Q: A tryptophan sits on a target helix, touched by all three CDR loops of a nanobody. The target is a SAV-6107-like HEPN domain-containing protein from Streptomyces.

Target sequence: MITTQSHRRLNRAQIRTDLCKAVDAYVLIPPIHETARLIARLTRHLTGLIRLTERQAAACAPESVDRWMRLASLERARVALGKRPEPDAEGAADHALTLYWALFELIDYLRDPT

Starting nanobody: EVQLVESGGGLVQPGGSLTLSCAASGFIFDEDVNAWYRQAPGKKRELVAYINFDGYTKYMDSVKGRFTISRDNAKNSVYLQMNSLRAEDTAVYYCAKIPANRYYIGGRRKTYWGQGTLVTVSS

Folding the sequences together gives this model.
């Protein structure tokens, strides 16, 4: 079953759209409130991909390359979530890019139903 | 360090075309954003177009459909094809390289600028 809120949170197309908007924010440095709304969406996406990637890592064989790659990606994603950007438009734009790279790394673990 | 050199500016009639080039040299990372900005007399420098490392592009509304940004990574060069030029396109055009790689330490970005090339659109 699909069409739920949780499916939309992990929708690959929506995540890619917001990744493009993160690059826009980094280049254009729009007013902070606009970027703050984008950051909230990026953070929601990243939290969802972290949960998915954690489940995948738990299903990987112990000491496999696939498991270690996922654990390394997860560590970098958690660092990105924990950063405290400067409270101005440029700081928000920089943080959008930080979240961009974390999402860019994890998005390939996502698989949409067809 | 990165050095950027623009070329291809000049005088052109309305409706004409020009191709601007930007050659990069020095220590270059492949995950940067490449952009063209312009500055008309008495106005602020404004973004014209950018292209990121994966080919995503963005254009200001007034140039969409007329201008095309492209990149040749083998030549460390970025291009701006400008068609259907108008008098309001008259400006000094600057290429820029905006660090965006994943090793970037957040909270401080540094944009590298070229020296600019003049485009004049006049009858």
């Amino acid at each position: 079953m699909i069409t739920t809120q949780s499916h939309r949170r992990l929708n690959r197309a929506q995540i890619r759209t917001d990744l493009c908007k993160a690059v826009d924010a980094y280049v254009l440095i729009p007013p902070i409130h606009e970027t703050a709304r984008l950051i909230a969406r990026l953070t929601r996406h990243l939290t969802g991909l972290i949960r998915l990637t954690e489940r995948q890592a738990a299903a990987c064989a112990p000491e496999s390359v696939d498991r270690w790659m996922r654990l390394a990606s997860l560590e970098r994603a958690r660092v990105a979530l924990g950063k405290r950007p400067e409270p101005d438009a440029e700081g928000a734009a920089d943080h959008a890019l930080t979240l961009y790279w974390a999402l860019f790394e994890l998005i390939d673990y996502l698989r949409d139903p067809t | 360090e990165v050095q950027l050199v623009e070329s291809g500016g000049g005088l052109v009639q309305p409706g004409g075309s020009l191709t601007l080039s930007c050659a990069a040299s020095g220590f270059i990372f492949d995950e940067d954003v490449n952009a063209w900005y312009r500055q008309a007399p008495g106005k602020k420098r404004e973004l014209v177009a950018y292209i990121n490392f994966d080919g995503y592009t963005k254009y200001m509304d007034s140039v969409k459909g007329r201008f095309t940004i492209s990149r040749d990574n083998a030549k460390n060069s970025v291009y701006l094809q400008m068609n259907s030029l108008r008098a309001e396109d008259t400006a000094v055009y600057y290429c820029a390289k905006i660090p965006a790689n994943r090793y970037y330490i957040g909270g401080r970005r540094k944009t590298y600028w070229g020296q600019g090339t003049l485009v004049t659109v006049s009858s």

How do they meet?

A: Every structure and binding effect here is a model's prediction, not an experimental finding. Numbering each chain sequentially, CDR2 lies against the target's D24, CDR3 against its Y26, and that tryptophan is W101. Each design is compared with the template, the best design so far.

Q: The binder's K58, in CDR2, forms a salt bridge with target D24. How does K58N compare with the start?

A: It probably outperforms it by far, and becomes the template. N58 hydrogen bonds to D24, so a short, neutral partner may fit here better than a long, charged one.

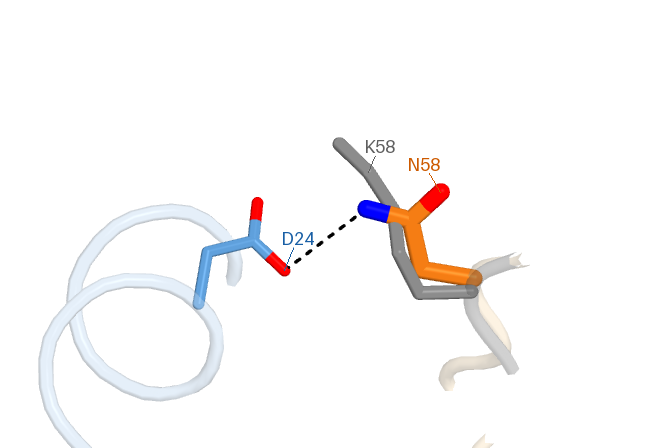
K58N beside target D24, with the old side chain gray, the new one orange and the target blue. Each close-up shows one of several predicted models, with close polar atoms joined by dashes; the text goes by what most predictions agree on, which may be fewer bonds.

Q: A100 in CDR3 touches target Y26 and L97, and its backbone bonds to W101. Verdict on A100M?

A: Predicted to be beneficial, and carried forward. Methionine keeps those contacts and adds target Y100 and W101, probably filling hydrophobic space that alanine leaves empty.

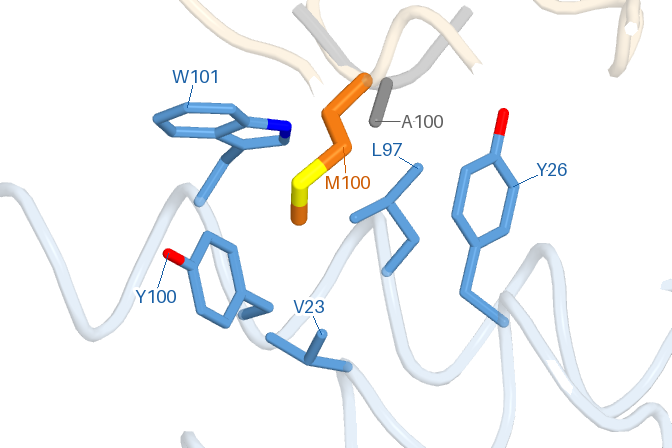
A100M among target Y26, L97, Y100 and W101.

Q: Y50 in CDR2 hydrogen bonds to target D24 and rests against V27. Does Y50R push affinity up or down?

A: Sharply down, in the prediction. Arginine forms a salt bridge with D24 and reaches target C20 and V23, but the binder shifts and its V33 leaves target V27. The charge pair apparently cannot make up for the disturbed packing.

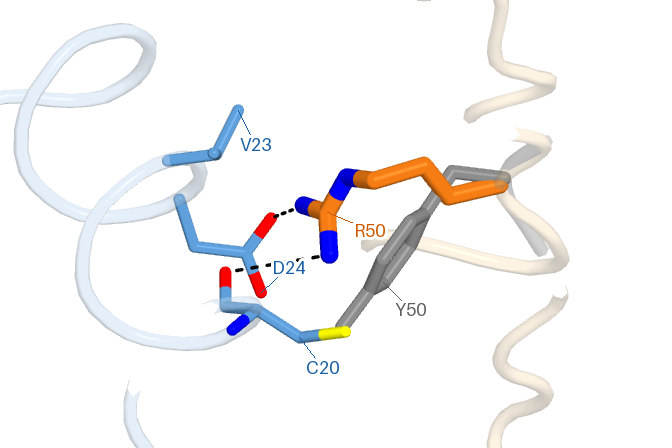
Y50R near target C20, V23 and D24, with the old binder overlaid on the new pose.

Q: Y103 in CDR3 has no consistent target contact. Tell me what Y103P does to affinity.

A: It is predicted to leave it about unchanged, so Y103 stays. Proline meets target T98 and W101 without evident benefit.

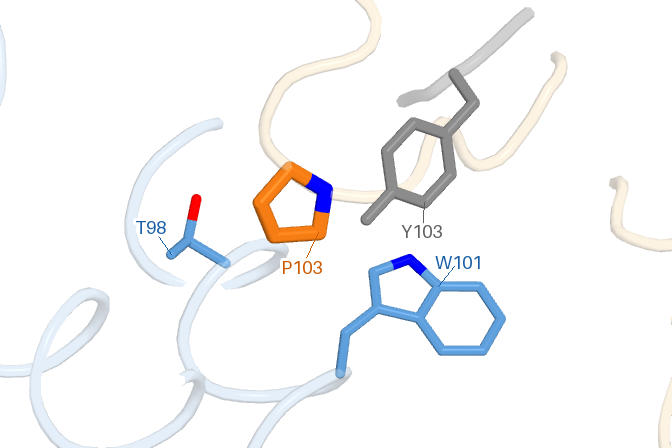
Y103P near target T98 and W101, with the old binder overlaid on the new pose.

Q: In CDR2, F53 lies against target W101 and F104, while D54 grazes target Y100. What do you predict for F53V+D54F?

A: Complex formation is predicted to be strongly disfavoured. F54 reaches target R16, L19 and F104, but V53 makes only glancing contact, and binder N52 loses its hydrogen bond to target Y100. Losing the ring at 53 may matter, though neither replacement is tested alone.

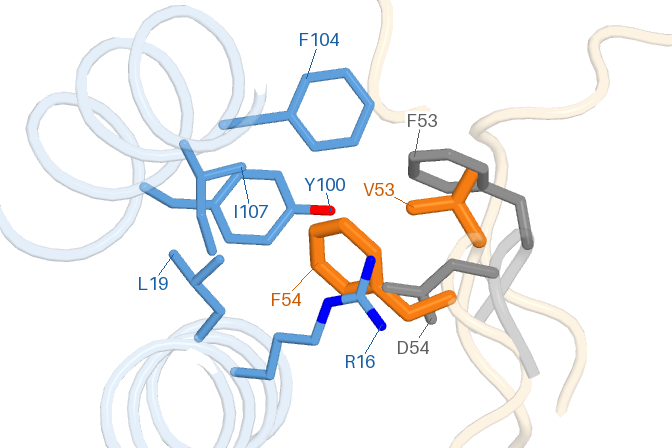
F53V+D54F near target R16, L19, Y100 and F104, with the old binder overlaid on the new pose.

Q: Y56 in CDR2 covers target C20, V23 and D24, hydrogen bonding to the aspartate. How does Y56F compare with the template?

A: It probably underperforms it. Phenylalanine retains only the C20 contact, suggesting that the hydroxyl's bond also positions the ring.

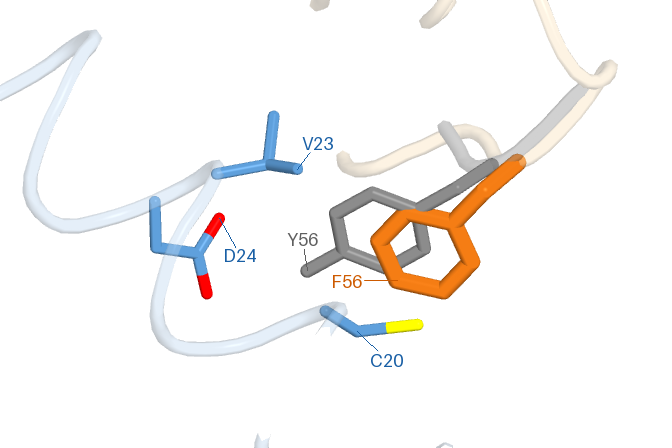
Y56F beside target C20, V23 and D24.

Q: And the verdict on Y56T, replacing that same tyrosine?

A: Detrimental, as modelled. Threonine just brushes target C20. It has a hydroxyl, but seems too short to bring it to D24.

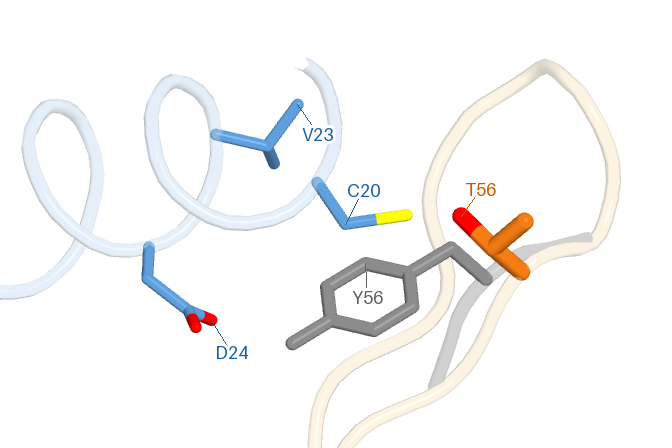
Y56T beside target C20, V23 and D24.

Q: E31 in CDR1 leans on target W101. Does E31R move affinity up or down?

A: Neither direction, the prediction suggests. Arginine also leans on W101, so charge seems to matter little here. E31 stays.

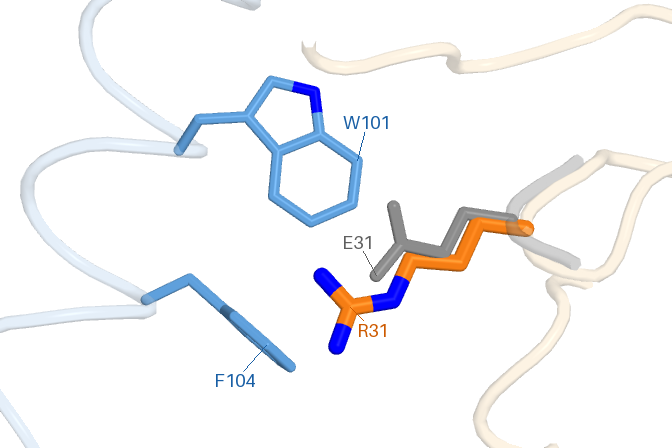
E31R near target W101 and F104.

Q: Back at binder Y56, over target C20, V23 and D24, what does Y56L do to affinity?

A: It is expected to lower it. Leucine keeps C20 and V23 but loses D24. All three replacements give up that hydrogen bond, the likeliest shared cost.

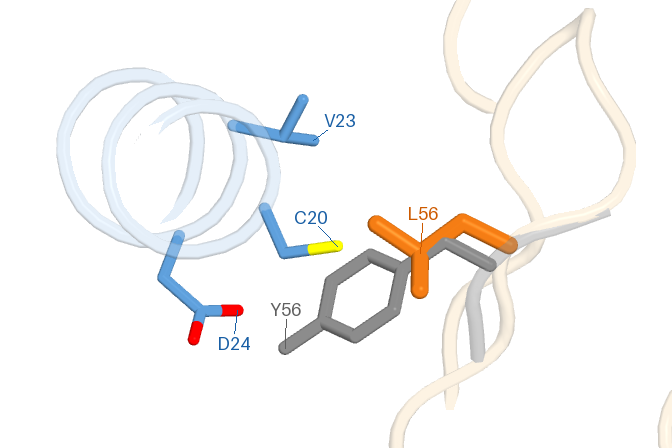
Y56L beside target C20, V23 and D24.

Q: Binder M100 nestles among target Y26, L97, Y100 and W101. How would M100I affect complex formation?

A: It is predicted to leave it essentially unaffected, and M100 stays. Isoleucine loses target Y100 but keeps the others, which apparently suffices.

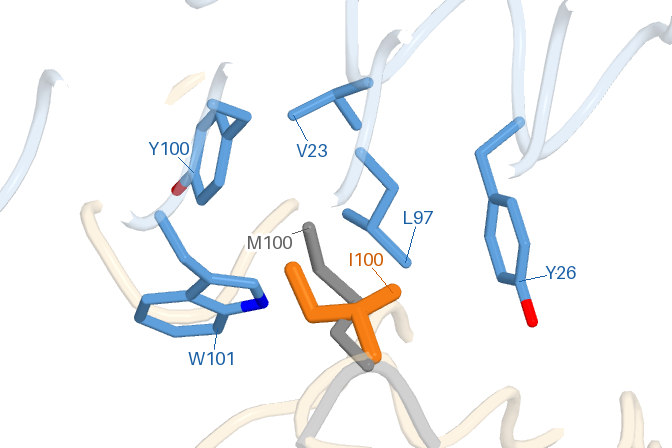
M100I among target Y26, L97, Y100 and W101.

Q: R109 in CDR3 bonds to the target backbone at Y26 and V27, and touches Y26 and I29. Evaluate R109Y.

A: It probably matches the template, which stands. Tyrosine makes no lasting contact, but binder R108 takes over at target Y26, perhaps compensating.

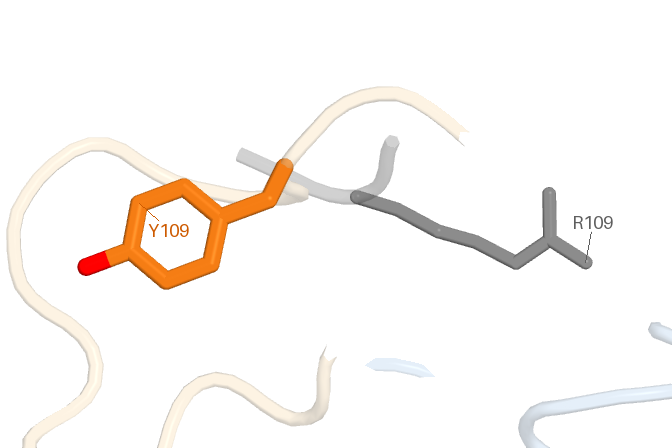
R109Y, with the old binder overlaid on the new pose and no target residue close enough to draw.

Q: In CDR3, N101 skims target W101 and Y104 has no stable contact. Verdict on N101P+Y104W?

A: Predicted to be highly detrimental. Neither new residue gains a contact, the binder shifts, and its Y56 loses target V23. An altered loop shape could be responsible, but the contacts single out neither replacement.

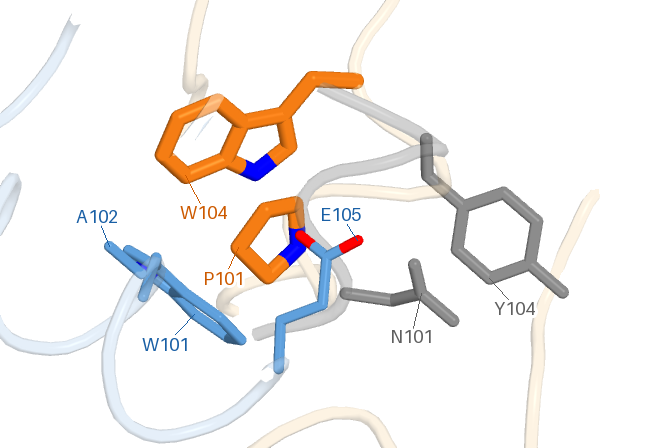
N101P+Y104W near target W101, A102 and E105, with the old binder overlaid on the new pose.

Q: Returning to binder E31, against target W101, would E31N send affinity up or down?

A: Neither, it seems from the model, so E31 remains. Asparagine preserves the contact, another sign of a tolerant position.

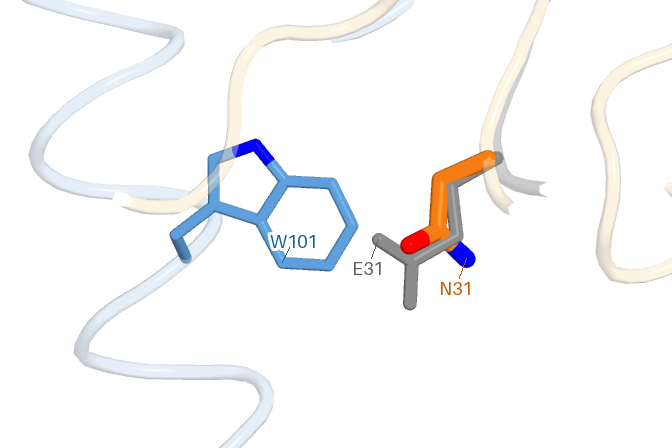
E31N beside target W101.

Q: In CDR3, the backbone of P99 bonds to target Y26, and N101 lightly touches target W101. What does P99T+N101P do to affinity?

A: It raises predicted affinity, and both replacements enter the template. T99 keeps the Y26 bond, P101 gains a backbone bond to W101, and binder Y103 now reaches target R76. Moving the proline may reshape the loop favourably. Neither replacement earns the credit alone, and N101P fares very differently alongside Y104W.

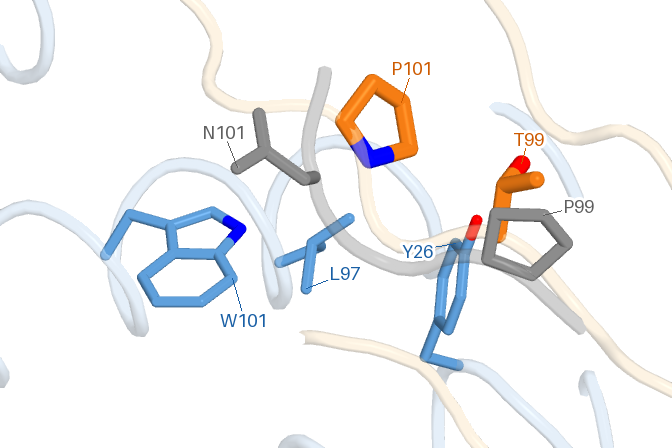
P99T+N101P near target Y26, L97 and W101.

Q: I105 in CDR3 makes no persistent target contact. Predict the outcome of I105D.

A: Complex formation is expected to be about the same, so I105 stays. Aspartate finds no target partner either.

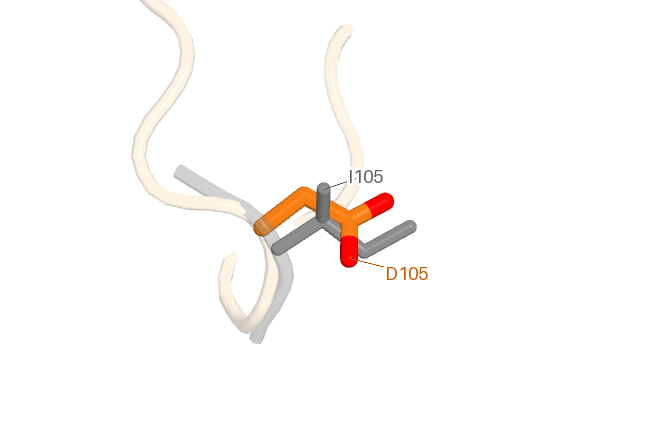
I105D, with no target residue close enough to draw.

Q: Binder T99 holds target Y26 through a backbone bond. How does T99W compare with the template?

A: It probably underperforms it. The bond survives, but binder Y103 loses its bond to target R76 and its contacts with V79 and A80. The bulky ring may distort the loop.

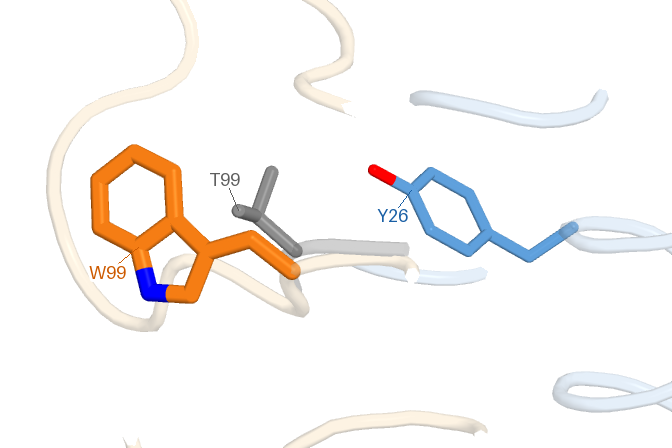
T99W beside target Y26.

Q: Which design is best overall?

A: K58N+P99T+A100M+N101P, predicted to bind far better than the start, with a confidently modelled interface.

Its sequence: EVQLVESGGGLVQPGGSLTLSCAASGFIFDEDVNAWYRQAPGKKRELVAYINFDGYTNYMDSVKGRFTISRDNAKNSVYLQMNSLRAEDTAVYYCAKITMPRYYIGGRRKTYWGQGTLVTVSS

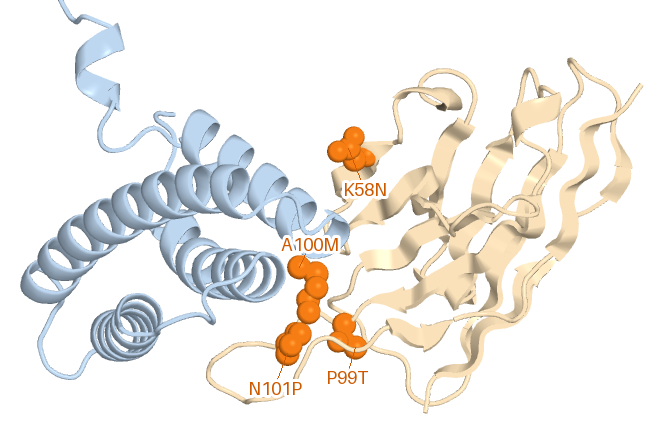
The final complex, with the target pale blue, the binder pale orange and the side chains of K58N+P99T+A100M+N101P as orange spheres.

Q: What does this target want from a binder?

A: The predictions favour neutral hydrogen-bond donors around target D24: binder Y50, Y56 and N58, with the tyrosine rings also covering nearby nonpolar residues. Around target W101 they favour hydrophobic packing, supplied by binder F53 and methionine or isoleucine at 100. They also favour T99 with P101 in CDR3, where the backbone bonds to target Y26 and W101, and binder Y103 extends to target R76, V79 and A80.

Binder positions 31, 105 and 109 tolerate the replacements tried. The predictions argue against arginine at 50, losing the D24 bond at 56, tryptophan at 99, and the pairs F53V+D54F and N101P+Y104W.